Client: What stands out to me on this target is a phenylalanine displayed on a strand, an oily, aromatic patch among mostly polar and charged neighbours. The target is a DUF3139 domain-containing protein from the Terrabacteria group, perhaps only one domain of it, and the binder is a nanobody.
Target sequence: MKKKIIAPITILCLLTILYNYLRLPDYHITNSMSFSSADTRDTELTVIVYKCWGIDGVIKDIENEHNKINGTPTTLEIKLYYPTYYLHTNSKPFRTTTIEYNKKE
Starting binder: EVQLVESGGGLVQPGGSLRLSCVGSGRSLSYLDVGWYRQAPGQEPEFLARISLTGRIHYADSVKGRFTISRDLAKSTVYLQMDYLKPEDTAVYYCNAQDPPINRQAWGQGTQVTVSS

Predicted complex (target, then binder):
Amino acid sequence: MKKKIIAPITILCLLTILYNYLRLPDYHITNSMSFSSADTRDTELTVIVYKCWGIDGVIKDIENEHNKINGTPTTLEIKLYYPTYYLHTNSKPFRTTTIEYNKKE
Amino acid sequence: EVQLVESGGGLVQPGGSLRLSCVGSGRSLSYLDVGWYRQAPGQEPEFLARISLTGRIHYADSVKGRFTISRDLAKSTVYLQMDYLKPEDTAVYYCNAQDPPINRQAWGQGTQVTVSS
């Protein structure tokens, strides 16, 4: 009797977990710093990434979101960290990407 | 938690040089972005130079070419070499360490630099 109820509850729990996982943001920008000179603006982003796959697509999304809001810098450096950094703060970024643009824009 | 102690300030004649040191303890500076700021009386703090955890360096235009930031991770120390000092460089100089993913900062106590003839 009770075994029939346990299986549907387990399936519902798993579907709920999957649904909530799919609703997580792909990333969260924790820090943005810009260093300006007469002809240049260099920007550094620090990002926590929650998505386990498609990291190149995440980088593109970060670039597009940042540049849409803040304009295109001279260089954009993106440092990616896993959320485990909240547990172990003595970790370096698992990926660093630098994008160079043609002088402003 | 990182703790920072600045040293190397003092009185120097215009055109002279000083090297400031920032000694960190508690955490390795290899995980942190470290920078130098200064504040003259009655003014807002001014960014001078920064070395990121990846080794990338940035300078403010006001000091580019005269100031040089460096670090020695084995000594847990970040340096600011200041050359061709001017009276307008007179200020309290502060070391700053930033933990980028959690956006937390630590500041040193400051060291006075006075440029006067």
């Amino acid at each position: 009797m009770k075994k029939k109820i346990i299986a549907p509850i387990t399936i519902l729990c798993l579907l709920t977990i999957l649904y909530n996982y799919l609703r997580l943001p792909d990333y969260h920008i924790t820090n943005s710093m810009s260093f300006s000179s007469a002809d240049t603006r260099d920007t550094e982003l620090t990002v926590i990434v929650y998505k386990c796959w498609g990291i190149d697509g995440v980088i593109k999304d970060i670039e597009n979101e940042h540049n849409k809001i803040n304009g295109t810098p001279t260089t954009l450096e993106i440092k990616l960290y896993y959320p485990t950094y909240y547990l172990h703060t003595n970790s370096k970024p698992f990926r660093t990407t630098t994008i160079e643009y043609n002088k402003k824009e | 938690e990182v703790q920072l102690v600045e040293s190397g300030g003092g009185l120097v004649q215009p055109g002279g040089s000083l090297r400031l040191s920032c000694v960190g303890s508690g955490r390795s500076l290899s995980y942190l972005d470290v920078g130098w700021y200064r504040q003259a009386p009655g003014q807002e703090p001014e960014f001078l130079a920064r070395i990121s955890l990846t080794g990338r360096i940035h300078y403010a235009d006001s000091v580019k070419g005269r100031f040089t930031i460096s670090r020695d991770l084995a000594k847990s120390t970040v340096y600011l070499q200041m050359d061709y000092l001017k009276p307008e460089d007179t200020a309290v100089y502060y070391c700053n360490a930033q933990d980028p993913p959690i956006n937390r900062q630590a500041w040193g106590q400051g060291t006075q630099v006075t440029v006067s003839s």

Consultant: That residue is Phe35. In the starting model, the binder's Phe47, Arg50 and His58 all pack against it. Around it lie target Met33, the charged residues Glu44 and Lys79, and a loop running from Thr89 to Pro93. The structures are predicted, and each verdict on binding comes from scoring the interfaces in them; nothing here is measured. Numbering simply counts along each chain, not by an antibody scheme.

Client: Take S30D+R50I first. Would you expect it to loosen this binder's hold on the target?

Consultant: Ser30, in CDR1, hardly meets target Lys92. Arg50, in CDR2, packs on Met33 and Phe35 and forms a salt bridge with Glu44, but also sits near the like-charged Lys79. No, the pair is predicted to tighten the hold, and both edits enter the current lead. Asp30 now forms a salt bridge with Lys92, while Ile50 keeps the packing on Met33 and Phe35. A new charge pair and a greasier residue on an oily patch probably both suit the site, but this step can't divide the credit.

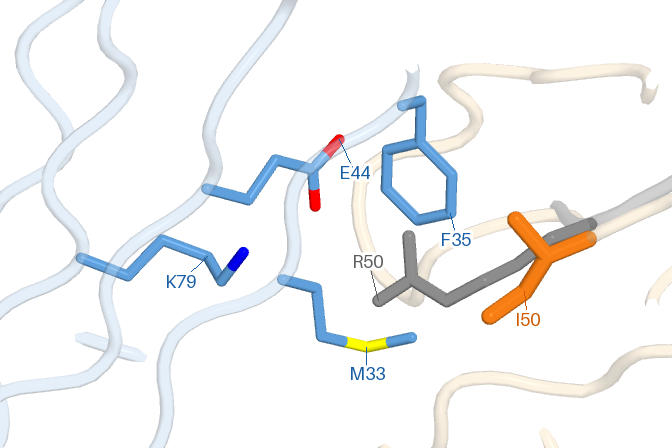
R50I in close-up, old side chain gray, new one orange, and target residues Met33, Phe35, Glu44 and Lys79 blue. Throughout, dashed lines are the polar contacts of just the one model drawn; the description keeps to bonds found in a majority of the models.

Client: If we swap in Y31E, does the binder hold onto the target any differently?

Consultant: Tyr31, in CDR1, lies against Asn90, Ser91 and Lys92 of the target loop. Yes, it is predicted to lose hold, by a large margin, and the model no longer places the binder with confidence. The likely loss is the tyrosine's broad aromatic face; a negative charge near Lys92 doesn't appear to make up for it. The current lead stays.

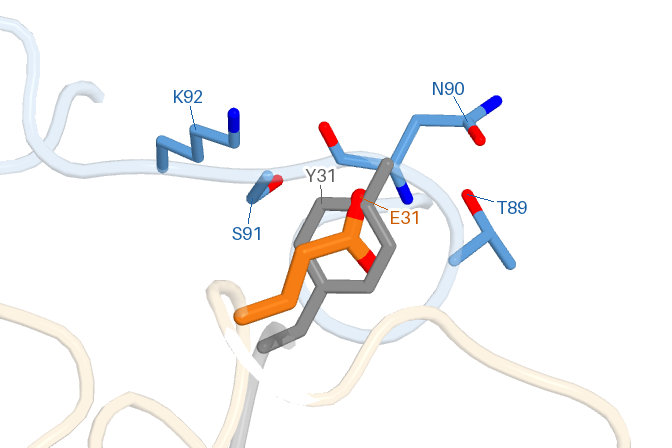
Y31E in close-up, with target residues Thr89, Asn90, Ser91 and Lys92.

Client: True or false: R27H would be expected to cost the binder some of its binding to the target.

Consultant: In the current lead, Arg27 of CDR1 hydrogen-bonds to Tyr85, Asn90 and the backbone of Thr89, and packs on Thr89. True, and the predicted loss is large. His27 only packs on Asn90. In CDR3, Gln98 loses Met33 and Asp99 loses Tyr85. Histidine is shorter and less reliably charged, which may be why it can't replace arginine's several contacts. The edit is dropped.

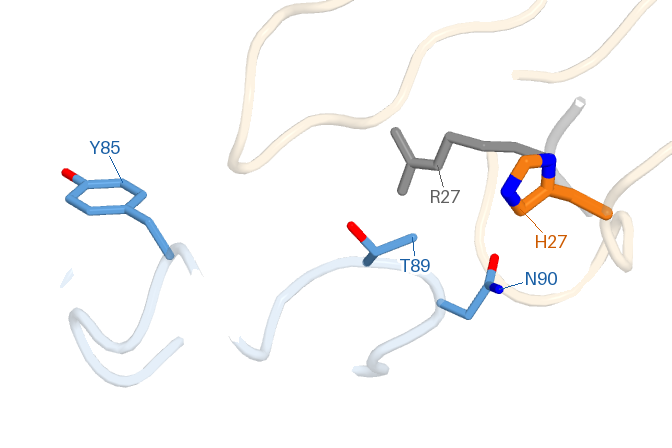
R27H in close-up, with target residues Tyr85, Thr89 and Asn90.

Client: Next, R27T+L53F. Should this variant be considered a downgrade from the current lead?

Consultant: It removes the same Arg27 contacts and also changes Leu53, a CDR2 residue packed on target Pro93. Yes, a steep downgrade by prediction, with no dependable placement of the binder. Threonine is too short to do arginine's work, which probably contributes, but the share owed to Phe53 is unknown. The current lead is kept.

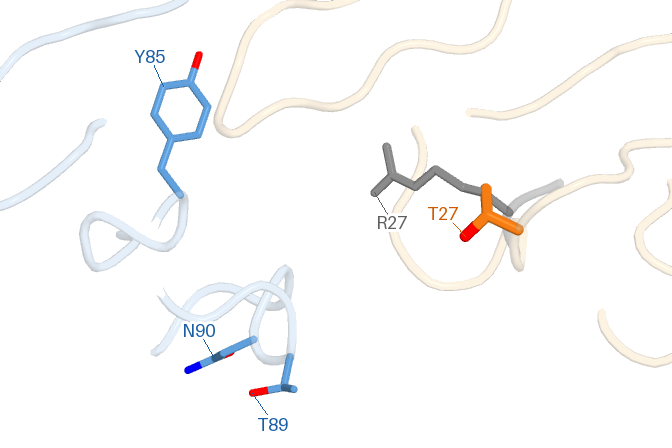
R27T in close-up, with target residues Tyr85, Thr89 and Asn90.

Client: Relative to the current lead, would I102L be expected to raise or lower the predicted binding?

Consultant: Ile102, in CDR3, packs on Tyr85 and Tyr86, both in a target helix. Raise it, most likely, so Leu102 joins the current lead. It packs on the same two tyrosines, so the contacts don't explain the predicted gain. Leucine's different branching may simply fit a little better.

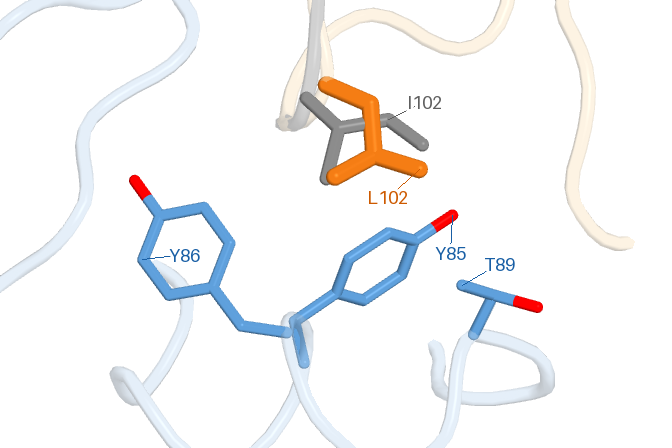
I102L in close-up, with target residues Tyr85, Tyr86 and Thr89.

Client: Would you expect Q98Y+P101L to loosen the hold?

Consultant: Both positions are in CDR3. Gln98 packs on Met33, and Pro101 packs on Thr46, Tyr81 and Tyr85. Yes, it loosens severely in the prediction, and no trustworthy pose remains. Two bulkier side chains may crowd this part of the interface, but the step can't say which matters more. Neither is carried forward.

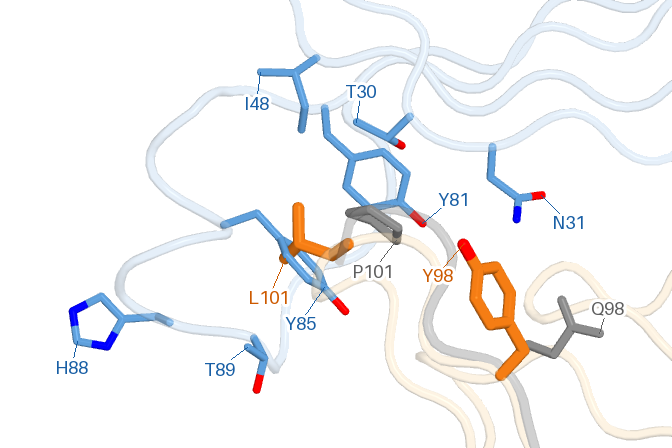
Q98Y and P101L laid onto the earlier design's pose, with target residues Thr30, Asn31, Ile48, Tyr81, Tyr85, His88 and Thr89.

Client: With I50Y+P100N swapped in, does the binder hold on any differently?

Consultant: Ile50 now packs on Phe35. Pro100, in CDR3, packs on Asn31 and Thr46, and its backbone hydrogen-bonds to Thr30. Yes, it is predicted to hold on better, and both edits join the current lead. Tyr50 packs on Met33 as well as Phe35, while Asn100 keeps every contact proline had. Aromatic packing at position 50 is a plausible source of the gain, though the edits weren't separated.

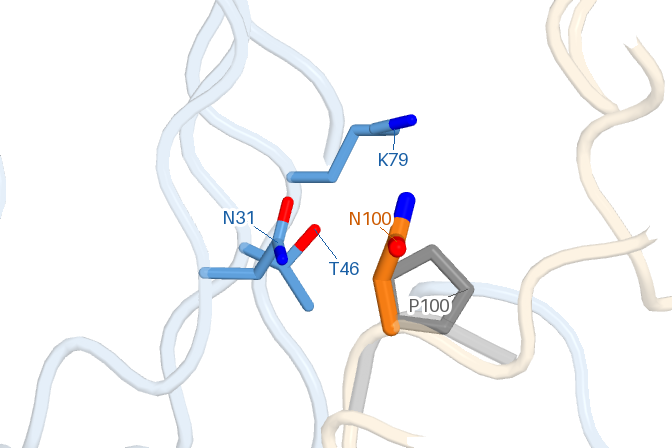
P100N in close-up, with target residues Asn31, Thr46 and Lys79.

Client: True or false: T54Y would be expected to cost the binder some binding.

Consultant: Thr54, in CDR2, hydrogen-bonds to target Glu77. True, some binding is lost in the prediction, a plain step down rather than a collapse. Tyr54 packs on Thr96 instead, and the bond to Glu77 is gone. The larger side chain probably trades a useful polar contact for a less valuable one. Thr54 stays.

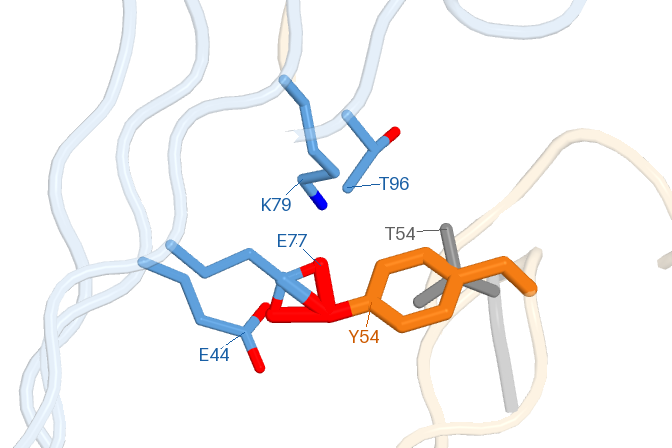
T54Y in close-up, with target residues Glu44, Glu77, Lys79 and Thr96.

Client: Is Y31I+P101M a downgrade from the current lead?

Consultant: Tyr31 still covers Asn90, Ser91 and Lys92, and Pro101 still packs on Thr46, Tyr81 and Tyr85. Yes, a large downgrade is predicted, and the binder's position becomes uncertain. Isoleucine is greasy but not aromatic, so it may be a poor stand-in on this polar loop. Met101 could be equally to blame. The current lead is unchanged.

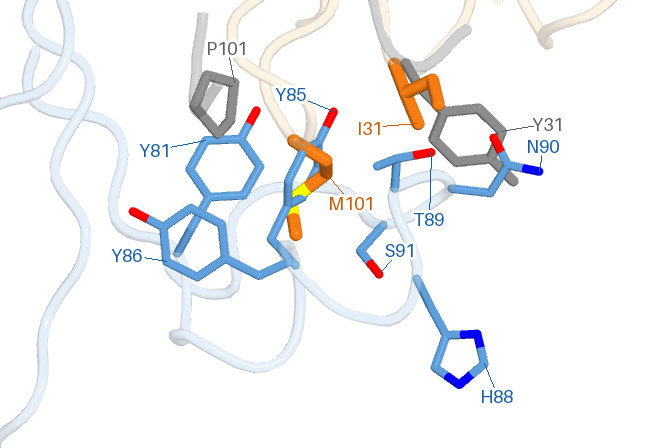
Y31I and P101M laid onto the earlier design's pose, with target residues Tyr81, Tyr85, Tyr86, His88, Thr89, Asn90 and Ser91.

Client: Would D33N be expected to raise or lower the predicted binding?

Consultant: Asp33, in CDR1, forms a salt bridge with Lys79 but lies close to Glu44, which carries the same charge. Lower it, most likely, and by a lot; the model gives no reliable pose. Asparagine is nearly the same size but neutral, so the lost charge pairing with Lys79 probably outweighs any relief from Glu44. Asp33 remains.

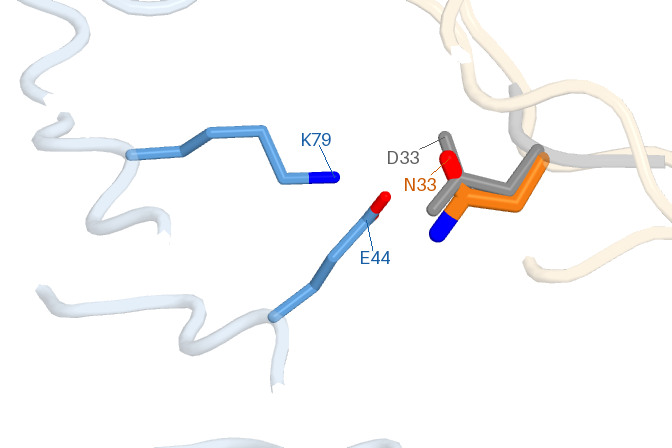
D33N laid onto the earlier design's pose, with target residues Glu44 and Lys79.

Client: Would you expect R27S+N100I to loosen the hold?

Consultant: Arg27 still has its bonds to Tyr85, Asn90 and the Thr89 backbone. Asn100 packs on Asn31 and Thr46, with its backbone bonded to Thr30. Yes, the predicted hold loosens greatly. Ser27 makes no steady contact with the target. Ile100 keeps its packing but loses the backbone bond, and Gln98 and Asp99 again lose Met33 and Tyr85. Serine's short side chain is a likely contributor, though Ile100 may share the blame. Neither edit is kept.

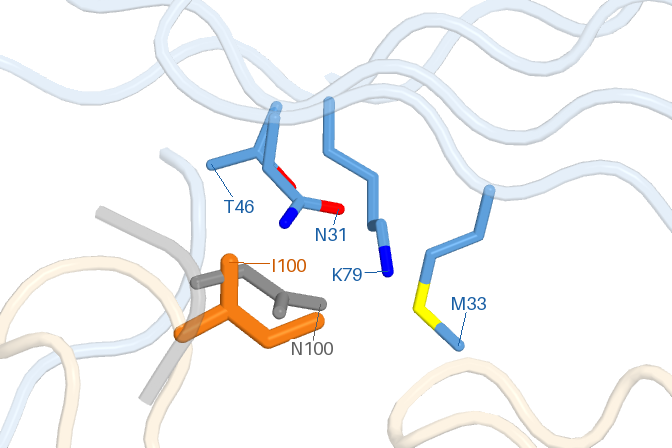
N100I in close-up, with target residues Asn31, Met33, Thr46 and Lys79.

Client: If we swap in Y50K+N103E, does the hold change?

Consultant: Tyr50 packs on Met33 and Phe35, and Asn103, in CDR3, hydrogen-bonds to Asn31. Yes, the variant is predicted to lose hold badly. Lys50 gains a salt bridge with Glu44 but keeps only Phe35 as a packing partner. Glu103 packs on Thr30 without the bond to Asn31, and Asp33 loses its salt bridge with Lys79. A second positive charge near Lys79 may disturb that pairing, but the two edits can't be told apart. The current lead stands.

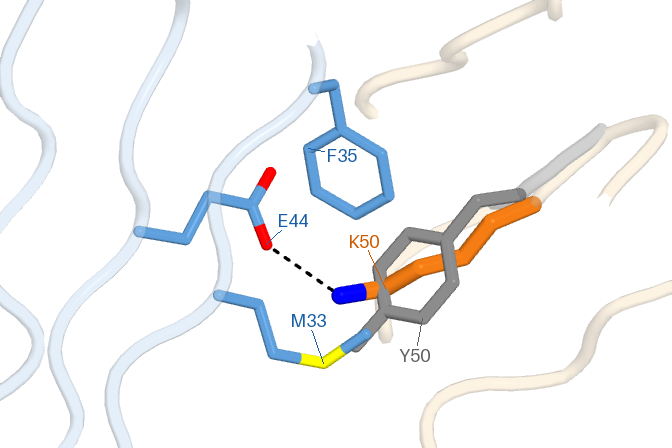
Y50K in close-up, with target residues Met33, Phe35 and Glu44.

Client: True or false: P101Y would be expected to cost the binder some binding.

Consultant: Pro101 is the residue packed on Thr46, Tyr81 and Tyr85. True, binding is predicted to drop, plainly but not drastically. Tyr101 gains plenty: packing on Ile48 and Tyr81, and hydrogen bonds to Thr84 and to the backbone of Tyr82 and Thr84. Yet Arg27 and Asp99 lose their bonds to Tyr85, and Gln98 loses Met33. The bulky ring probably disturbs more than it adds. Proline is retained.

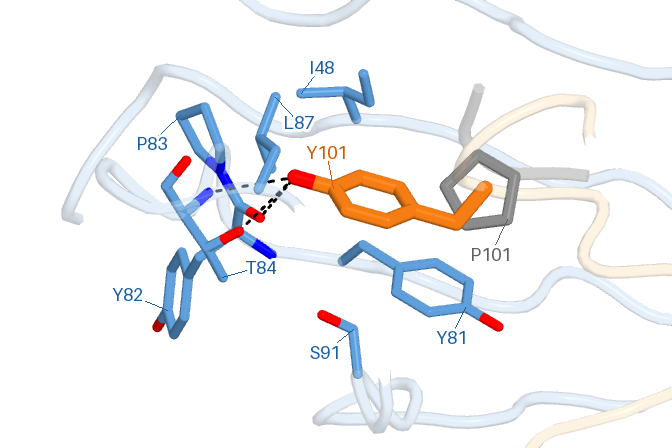
P101Y in close-up, with target residues Ile48, Tyr81, Tyr82, Pro83, Thr84, Leu87 and Ser91.

Client: Should L53H+N100V be considered a downgrade?

Consultant: Leu53 packs on Pro93; Asn100 packs on Asn31 and Thr46 and bonds to Thr30 through its backbone. Yes, a large downgrade by prediction, with no settled pose. Histidine is more polar than leucine and may suit Pro93 less well, but Val100 could equally be at fault. Both edits are discarded.

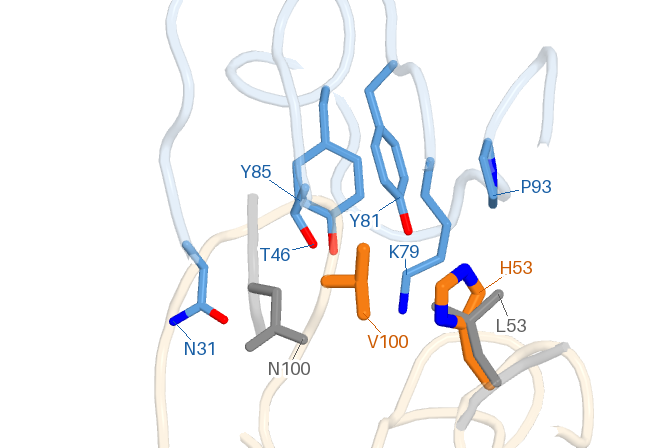
L53H and N100V laid onto the earlier design's pose, with target residues Asn31, Thr46, Lys79, Tyr81, Tyr85 and Pro93.

Client: Would P101S be expected to raise or lower the predicted binding?

Consultant: Pro101, with its packing on Thr46, Tyr81 and Tyr85, is again changed on its own. The prediction is that binding falls heavily, and the binder's placement is no longer dependable. Serine is small and polar, so it probably offers those residues too little greasy surface. Pro101 stays.

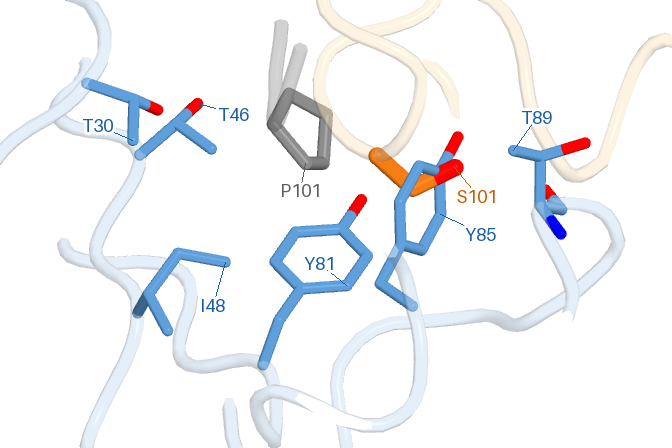
P101S laid onto the earlier design's pose, with target residues Thr30, Thr46, Ile48, Tyr81, Tyr85 and Thr89.

Client: Would you expect R27K to loosen the hold?

Consultant: Arg27 bonds to Tyr85, Asn90 and the Thr89 backbone, and packs on Thr89. No, the hold is predicted to be about the same. Lys27 gives up only the bond to Asn90. A long, positively charged side chain seems to be what matters most here. With no gain, the current lead keeps arginine.

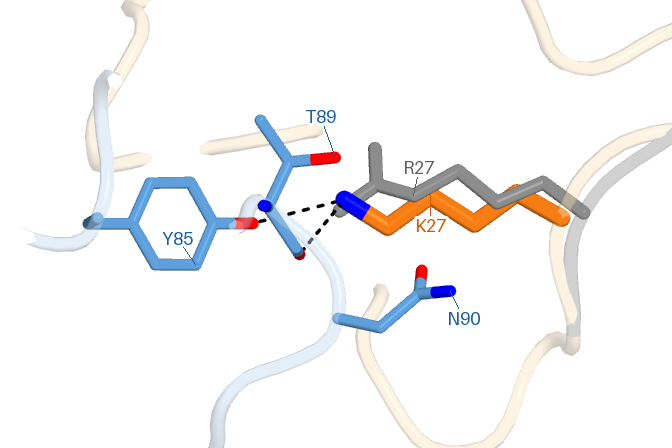
R27K in close-up, with target residues Tyr85, Thr89 and Asn90.

Client: Which design is best overall, then?

Consultant: The lead after I50Y+P100N. It differs from the start by S30D, R50Y, P100N and I102L, and is predicted to bind far better.
Best binder: EVQLVESGGGLVQPGGSLRLSCVGSGRSLDYLDVGWYRQAPGQEPEFLAYISLTGRIHYADSVKGRFTISRDLAKSTVYLQMDYLKPEDTAVYYCNAQDNPLNRQAWGQGTQVTVSS

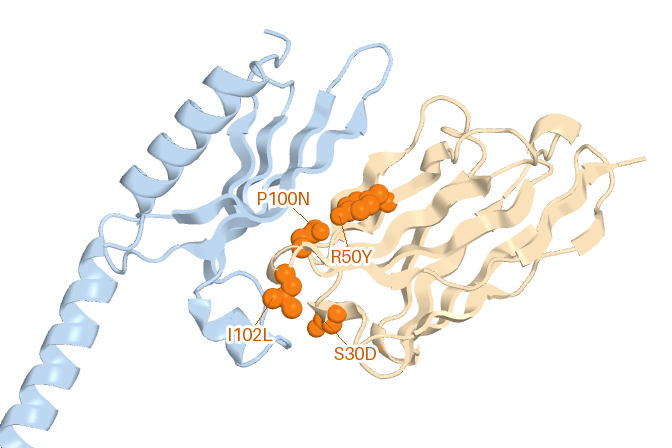
The whole final complex, target pale blue and binder pale orange, with the side chains that differ from the start as orange spheres.

Client: What does this target want from a binder?

Consultant: The predictions favor a long, positive side chain at 27, reaching Tyr85 and the Thr89 backbone: arginine or lysine, not histidine. They favor tyrosine at 31 against the Asn90 to Lys92 loop, and a true negative charge at 33 for Lys79. Position 101 wants proline: serine and tyrosine each fare worse alone, and leucine and methionine do so in company. Leucine suits 102, against Tyr85 and Tyr86, and threonine suits 54, near Glu77.

Other lessons are less certain, because the edits came in pairs. Position 50 seems to want an uncharged side chain, ideally aromatic, over Met33 and Phe35. Asp30 probably helps by meeting Lys92. Asn100 sits in the best design, while isoleucine and valine there appear only in losing pairs. Leu53 on Pro93, Gln98 on Met33 and Asn103 on Asn31 are best left alone until each is tested singly. Above all, avoid trading away the charge pairing at Lys79 or the contacts at Tyr85 for new contacts elsewhere.